# Fitting a nanobody to a PD-(D/E)XK nuclease family protein

Our target was a PD-(D/E)XK nuclease family protein from Bacillaceae.

Target sequence: MAEEVLTEVPFTLKVEREHSLYSLITANPADKHPFFLKGTIDLIYKKNGTWTIVDYKTDRAKQVEDYEKLQAFYRSQLSFYKYAWEELTGEIVTRDLLYFLEPNKIIAN

The site centered on a target helix carrying R75, S79, K82, Y83 and E86. It also took in the loop around H19 and S20, and the stretch from G90 to R95, including the hydrophobic I92.

We began with this nanobody: QVQLQESGGGLVQAGGSLRLSCAASGNTFSFIRSGWYRQAPGKEREFVAAISENGRTAYADSVKGRFTISRDNAKNTVYLQMNSLKPEDTAVYYCASGFWLYWGQGTQVTVSS

The two are predicted to dock like this:
């Protein structure tokens, strides 16, 4: 049983040039300004003392053989979600799950 | 691009110790959020330990008090000190960084009874 469950958690995240995730936002090495990202975490829950993010996807799971490609595509998004949660709360996210509603498949990372 | 390389695995008797290392290269941000996961044959990969950008740590209940994660930014390396090893700790250990965006290839740890 999850200790705590939150859905549709909005965030605004400032990403400084020095941050490890900065290069995922821009490929231009001359960029030095911070970026401000806004988003919403679909579901986050706490179990056994750590947080798990769940992200639901509806439209990219038509082909079962494409799941590894879809995981790679969404991996950077989930990194920003984890960063946002840890900045907001000070608590570490240790797991993420991509849940493809069609064909009802879960990819854990 | 960040590339991670684990080392320090091997065969050890129960009750023994090992120290795993994870060296980061490419984009230099070894002081970023990092962690260790493990996977035994036929089981799901499980969380072991993590260290945040500001030095906070988290551990799986099964390893608390026995394992310690640490980071050396000057060497671009994250460590996992594993003490009081049990046969149940036998697994391939993976390091992860960049909020789990980057993963290493894994290092085998085998604990004999």
């Amino acid at each position: 049983m999850a200790e705590e469950v939150l859905t549709e958690v909005p965030f605004t995240l400032k990403v400084e040039r020095e941050h490890s995730l900065y290069s995922l936002i821009t490929a231009n090495p001359a960029d030095k300004h911070p970026f401000f990202l806004k988003g919403t975490i679909d579901l986050i829950y706490k179990k056994n003392g750590t947080w798990t993010i769940v992200d639901y996807k509806t439209d990219r799971a038509k082909q079962v053989e494409d799941y590894e490609k879809l995981q790679a595509f969404y991996r950077s998004q989930l990194s920003f979600y984890k960063y946002a949660w840890e900045e907001l709360t000070g608590e570490i996210v240790t797991r993420d799950l991509l849940y493809f509603l069609e064909p009802n498949k879960i990819i854990a990372n | 691009q960040v590339q991670l390389q684990e080392s320090g695995g091997g065969l050890v008797q129960a009750g023994g110790s090992l120290r795993l290392s994870c060296a980061a290269s490419g984009n230099t941000f070894s002081f970023i959020r990092s962690g260790w996961y493990r996977q035994a044959p036929g089981k799901e990969r499980e969380f072991v330990a993590a260290i945040s950008e500001n030095g906070r740590t988290a551990y799986a209940d099964s390893v608390k008090g026995r394992f310690t994660i640490s980071r050396d930014n000057a060497k671009n390396t994250v460590y996992l000190q594993m003490n009081s090893l049990k046969p149940e700790d036998t697994a391939v250990y993976y390091c992860a960084s960049g909020f789990w965006l980057y993963w290493g290839q894994g290092t085998q740890v085998t604990v004999s009874s």

Its CDR3 laid F99 against the helix, CDR1 reached target S20 and E86, and CDR2 covered target I92. Numbering is sequential along each chain and follows no antibody scheme. All structures and outcomes here were computed by a structural model, so they are plausible but untested.

## Round 1: S30K+L101Y

S30, in CDR1, had no steady partner, while L101, in CDR3, rested on target L24 and R75. For S30K+L101Y, predicted binding was stronger than the starting design's, and it became the parent.

Y101 lay against target R75 and hydrogen-bonded to its backbone, which a leucine side chain cannot do. K30 only grazed target E18, so the tyrosine was the likelier contributor, though neither mutation was tried alone.

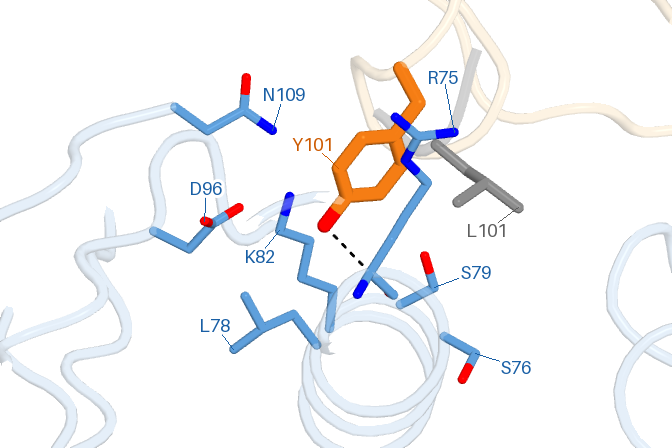
L101Y near target R75, S79 and K82, with the old side chain gray, the new one orange and target residues blue. In every panel, a dashed line is a polar contact in that particular model; the text goes by what most predictions agree on, which may be fewer bonds.

## Round 2: S52D+Y59L

In CDR2, S52 hydrogen-bonded to target E86 and touched I92, while Y59 made no lasting contact. When evaluated, S52D+Y59L badly hurt predicted binding.

No reliable pose emerged, but placing an acid beside target E86 may have caused repulsion.

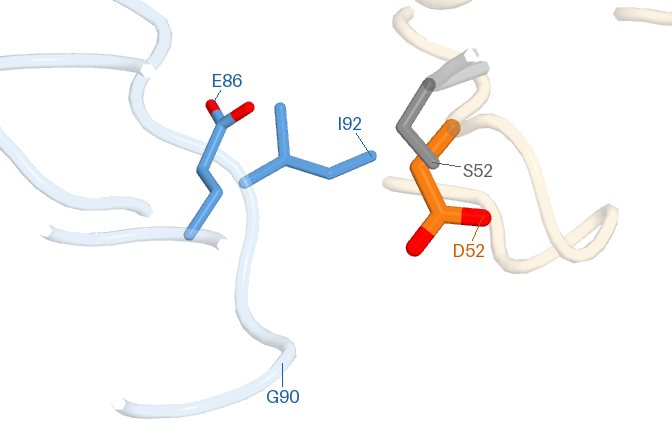
S52D beside target E86, G90 and I92.

## Round 3: F99Q+Y101Q

F99 nestled among target L21, S79, K82 and Y83, and Y101 held target R75. In F99Q+Y101Q, the modelled interaction was roughly preserved, and we kept the parent.

Q99 touched target S79 and hydrogen-bonded to K82, while Q101 barely reached target R75. Polar bonding may have offset the lost aromatic packing.

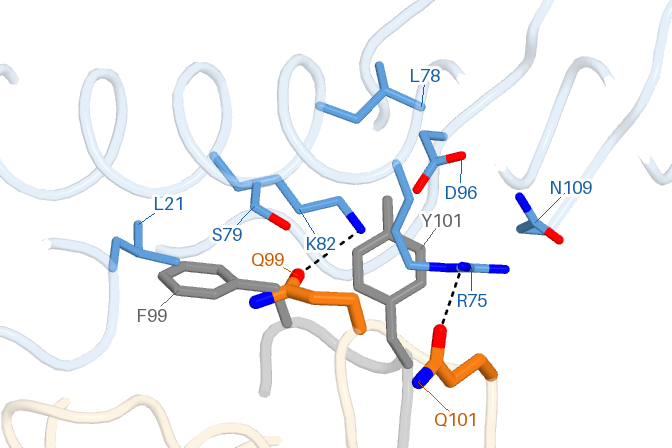
F99Q+Y101Q near target L21, R75, S79 and K82.

## Round 4: S52R+R56T

S52 bonded to target E86, and its CDR2 neighbor R56 formed salt bridges with target E86 and E87. With S52R+R56T, the modelled complex seemed about as tightly bound, so the parent stayed.

The pose shifted, and R52 now paired with target E86 and hydrogen-bonded to the G90 backbone. T56 had no steady contact. One arginine had plausibly taken over from the other.

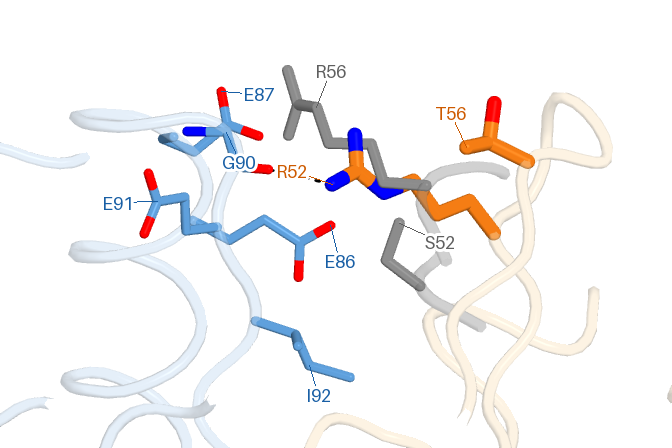
S52R+R56T beside target E86, E87 and G90.

## Round 5: F29Y+R56Y

F29, in CDR1, leaned on target S20, and R56 engaged target E86, E87 and G90. With F29Y+R56Y installed, the nanobody was predicted to be an equivalent binder, and the parent remained.

Y29 just brushed target S20, and Y56 lay against target G90. The R56 salt bridges therefore looked dispensable.

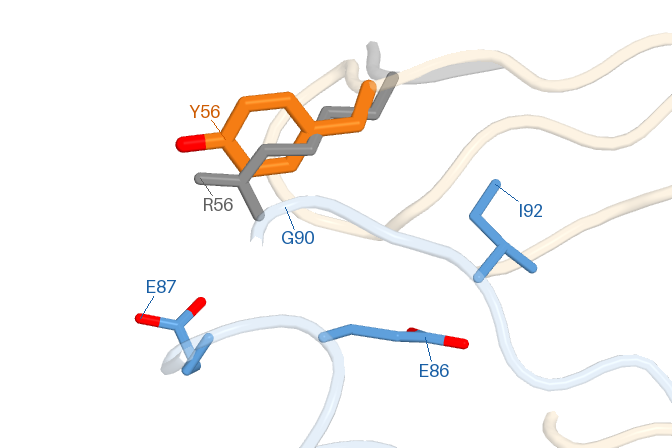
R56Y near target E86, E87, G90 and I92.

## Round 6: N54S+Y101R

N54, in CDR2, skimmed target E87, and Y101 bonded to the backbone of target R75. For N54S+Y101R, expected binding was weaker than the parent's.

The pose was uncertain, though arginine may have been unwelcome near the positively charged target R75 and K82.

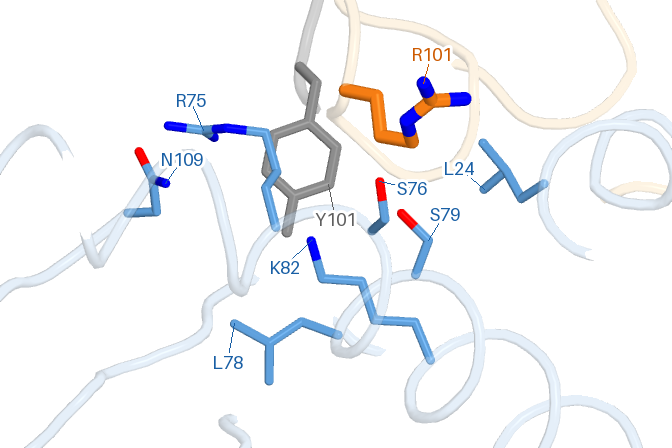
Y101R near target L24, R75 and K82.

## Round 7: F99T+Y101T

Both CDR3 rings lay along the target helix, F99 around S79 to Y83 and Y101 at R75. On evaluation, F99T+Y101T hurt computed binding.

The model found no dependable placement. Threonine is short and branched, and perhaps lacked the reach of the glutamines tolerated earlier.

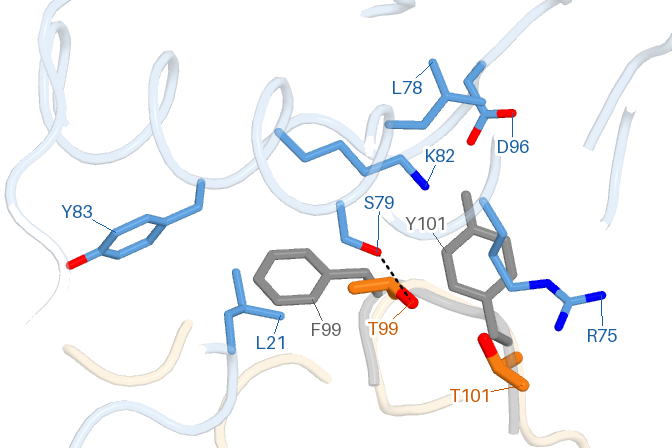
F99T+Y101T near target R75, S79, K82 and Y83.

## Round 8: F99L+W100I

F99 covered target L21 and the helix, while W100, beside it in CDR3, rested on target T94. In F99L+W100I, the predicted interaction was greatly weakened.

With no trustworthy pose, we could only suspect that two smaller aliphatic side chains filled the space poorly.

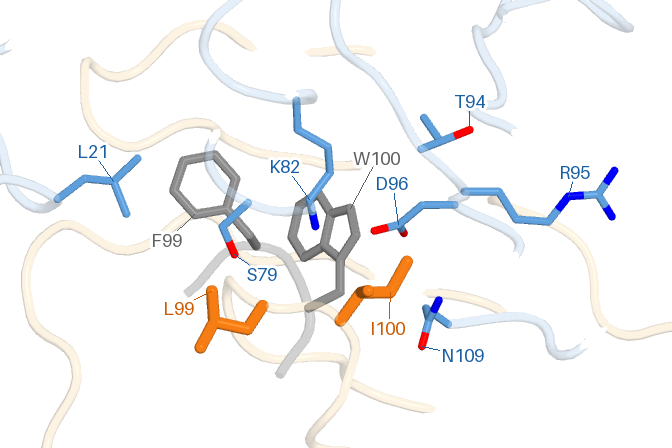
F99L+W100I near target L21, K82 and T94.

## Round 9: K30D+N54Y

These residues sat at the rim, K30 grazing target E18 and N54 grazing target E87. With K30D+N54Y, the modelled complex seemed more loosely bound.

The pose was unresolved, and such faint contacts explained little. Repulsion between binder D30 and target E18 was one possibility, and tyrosine's bulk another.

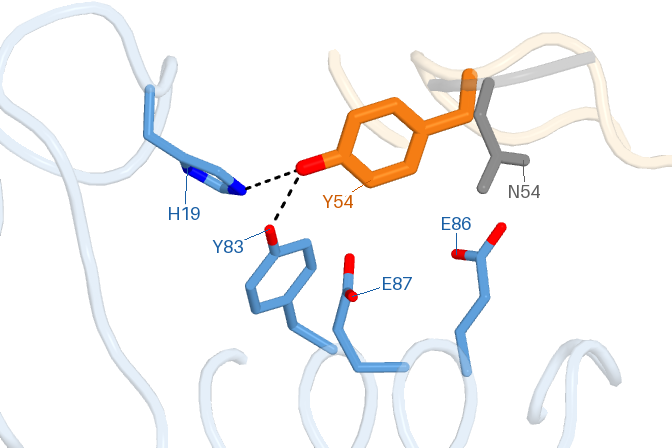
N54Y near target H19, Y83, E86 and E87.

## Round 10: R33V+E53D

R33, in CDR1, formed a salt bridge with target E86, and E53, in CDR2, hydrogen-bonded to target H19. With R33V+E53D installed, the binder was predicted to be comparable, and we kept the parent.

In a shifted pose, V33 met target K82, I92 and T94. D53 paired with target K82 but sat near the like-charged E86, so gains and losses probably cancelled.

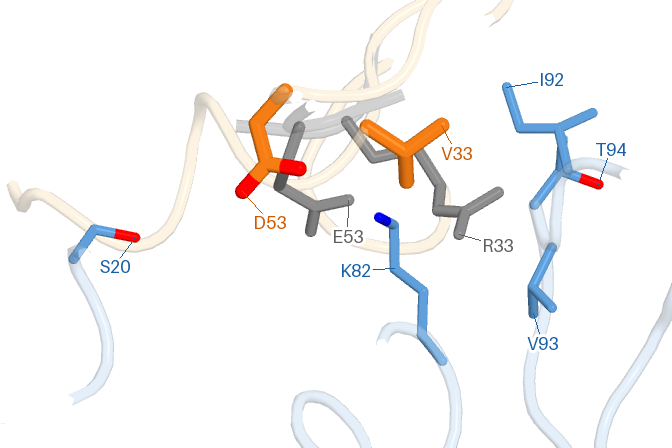
R33V+E53D near target K82, I92 and T94, with the old binder laid onto the new pose.

## Round 11: S52K+T57I

Back in CDR2, S52 contacted target E86 and I92, and T57 lightly touched that same I92. For S52K+T57I, expected binding fell below the parent's.

No clear pose formed. Since arginine had been tolerated at 52, either positive charge alone was insufficient there or I57 carried a cost.

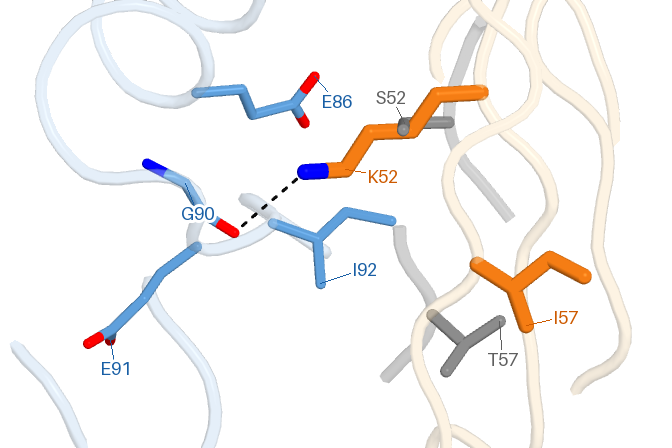
S52K+T57I beside target E86, G90, E91 and I92.

## Round 12: R56V+Y101R

R56 paired with target E86 and E87, and Y101 lay on target R75. When assessed, R56V+Y101R severely hurt predicted binding.

The new contacts could not be trusted. This second setback with R101 fit the idea of charge repulsion, although V56 may have added to it.

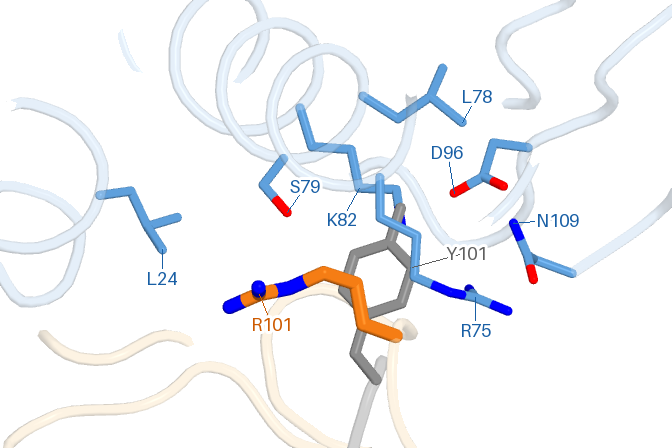
Y101R near target R75, S79 and K82.

## Round 13: F99I+Y101W

F99 sat against target L21 and the helix, and Y101 bonded to the target R75 backbone. In F99I+Y101W, the computed interaction was sharply weakened.

Its placement was uncertain. Branched isoleucine may have fit the helix poorly, or tryptophan may have been too large.

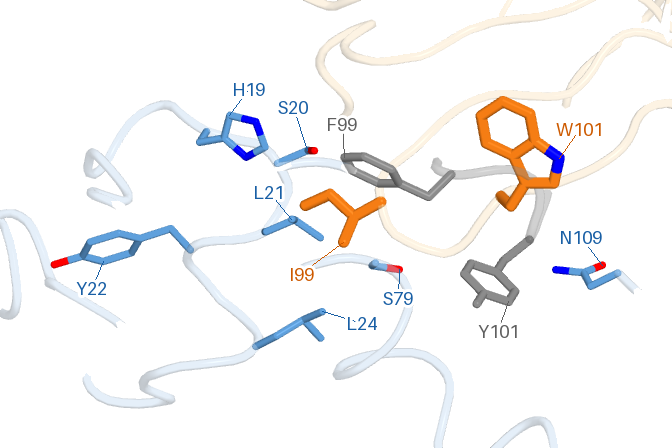
F99I+Y101W laid onto the parent's pose, near target H19, L21, L24 and S79.

## Round 14: R56F+F99L

R56 engaged target E86, E87 and G90, while F99 touched target L21, S79, K82 and Y83. With R56F+F99L, the modelled complex seemed far more loosely bound.

There was no convincing pose. A ring had been tolerated at 56, and both L99 variants fared badly, so suspicion fell on the leucine.

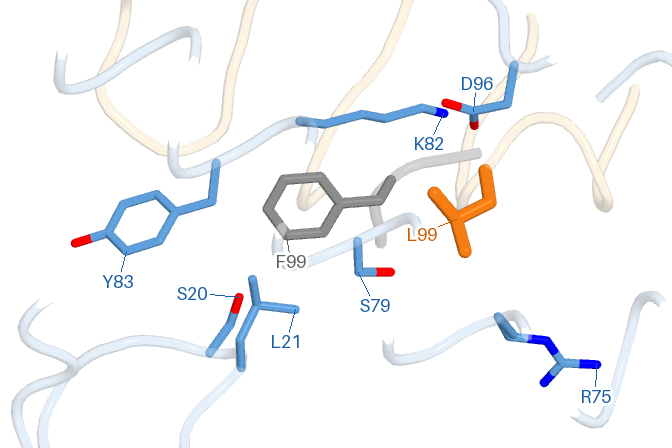
F99L near target L21, S79, K82 and Y83.

## Round 15: N54K+Y101E

N54 barely reached target E87, and Y101 held target R75. With N54K+Y101E installed, the predicted result was an equivalent binder, leaving the parent in place.

K54 gained a salt bridge to target E87 as binder R56 lost its own, apparently an even trade. E101 only brushed target R75 and S79, but its charge may have suited that basic neighborhood.

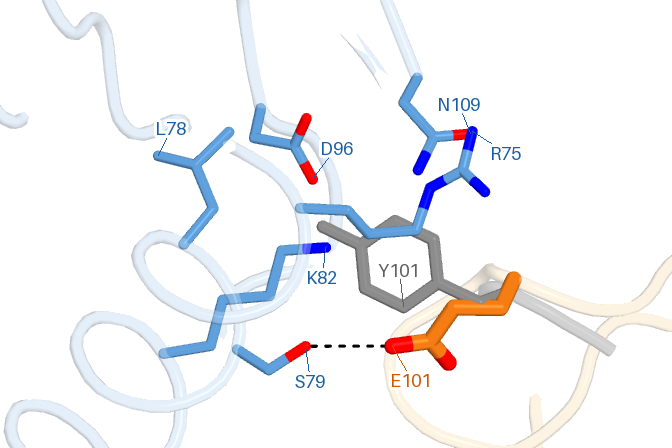
Y101E near target R75, S79 and K82.

## Round 16: I32Q+S52R

I32, in CDR1, had no steady contact in the parent, and S52 touched target E86 and I92. For I32Q+S52R, expected binding was stronger, and this became the new parent.

R52 again made a salt bridge to target E86 and a hydrogen bond to the G90 backbone, a span well suited to arginine's broad tip. Q32 grazed target S20. Keeping R56 may explain the difference from round 4, but Q32 could also have contributed.

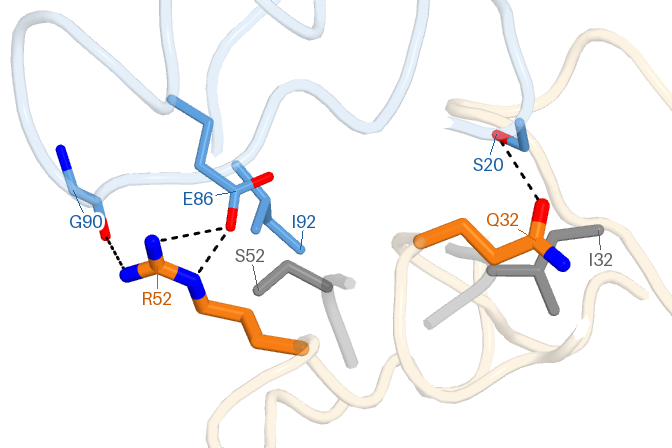
I32Q+S52R near target S20, E86, G90 and I92.

## Round 17: R33I+F99Y

In this parent, R33 paired with target E86 and touched I92, while F99 contacted target H19, L21, S79, K82 and Y83. In R33I+F99Y, the predicted interaction was greatly strengthened, and both mutations were carried forward.

Y99 kept most of the ring's packing and added hydrogen bonds to target E86 and, through its own backbone, S79. I33 rested on target I92, and Q32 now engaged target H19 and the S20 backbone. With R52 already serving target E86, removing R33 may have made room for the tyrosine hydroxyl, though the two effects were not separated.

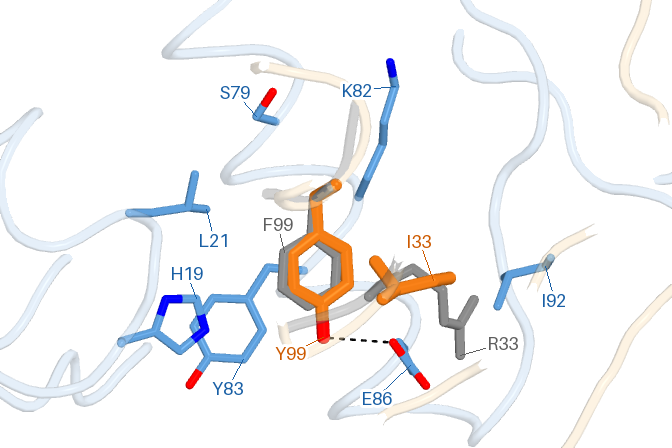
R33I+F99Y near target H19, K82, Y83, E86 and I92.

## Round 18: Y101F+Y102G

Y101 now lay against target L24, R75 and S76, while Y102, also in CDR3, hydrogen-bonded to the target S20 backbone. With Y101F+Y102G, the modelled complex seemed much more loosely bound, and the parent stood.

No reliable pose remained. Glycine removed the side chain that reached target S20 and may have loosened CDR3, although losing the hydroxyl at 101 could also have mattered.

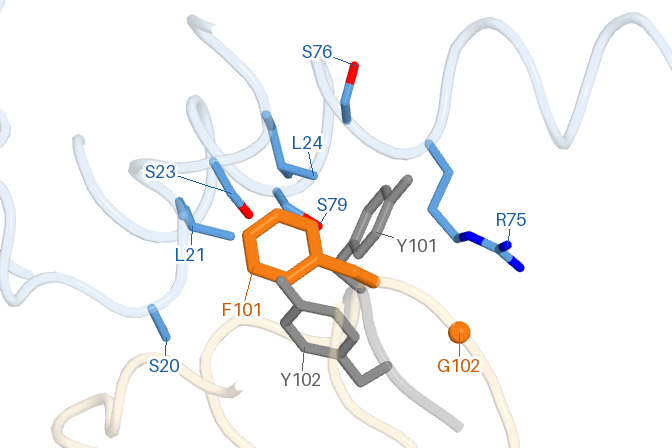
Y101F+Y102G laid onto the parent's pose, near target S20, L24, R75 and S76.

## The final design and what the target favored

The best design came from round 17 and carried S30K+I32Q+R33I+S52R+F99Y+L101Y. It was predicted to bind far better than the start, with a confidently modelled interface.

Final sequence: QVQLQESGGGLVQAGGSLRLSCAASGNTFKFQISGWYRQAPGKEREFVAAIRENGRTAYADSVKGRFTISRDNAKNTVYLQMNSLKPEDTAVYYCASGYWYYWGQGTQVTVSS

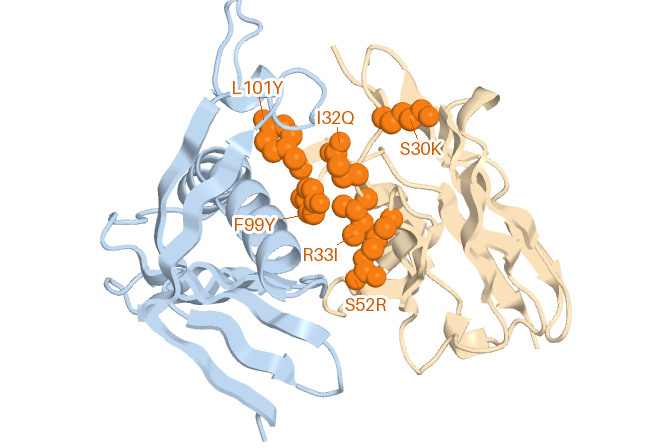
The whole final complex, with the target pale blue, the binder pale orange and side chains that differ from the start as orange spheres.

So what did this target want? The predictions favored an aromatic CDR3, with Y99 on the helix and bonding to target E86, W100 against target K82, Y101 at target R75, and Y102 reaching target S20. They also favored arginine at 52 for target E86 and G90, a hydrophobic residue at 33 for target I92, and glutamine at 32 for target H19 and S20. Framework residues Y37, F47 and E44 completed the interface along target I92, T94 and R95, while binder position 56 was more negotiable.

Because mutations came in pairs, the warnings are inferences. The predictions disfavored variants with aspartate or lysine at 52, leucine, isoleucine or threonine at 99, arginine or tryptophan at 101, and loss of the ring at 100 or 102. Overall, they favored side chains that could pack against this surface and hydrogen-bond to it at once.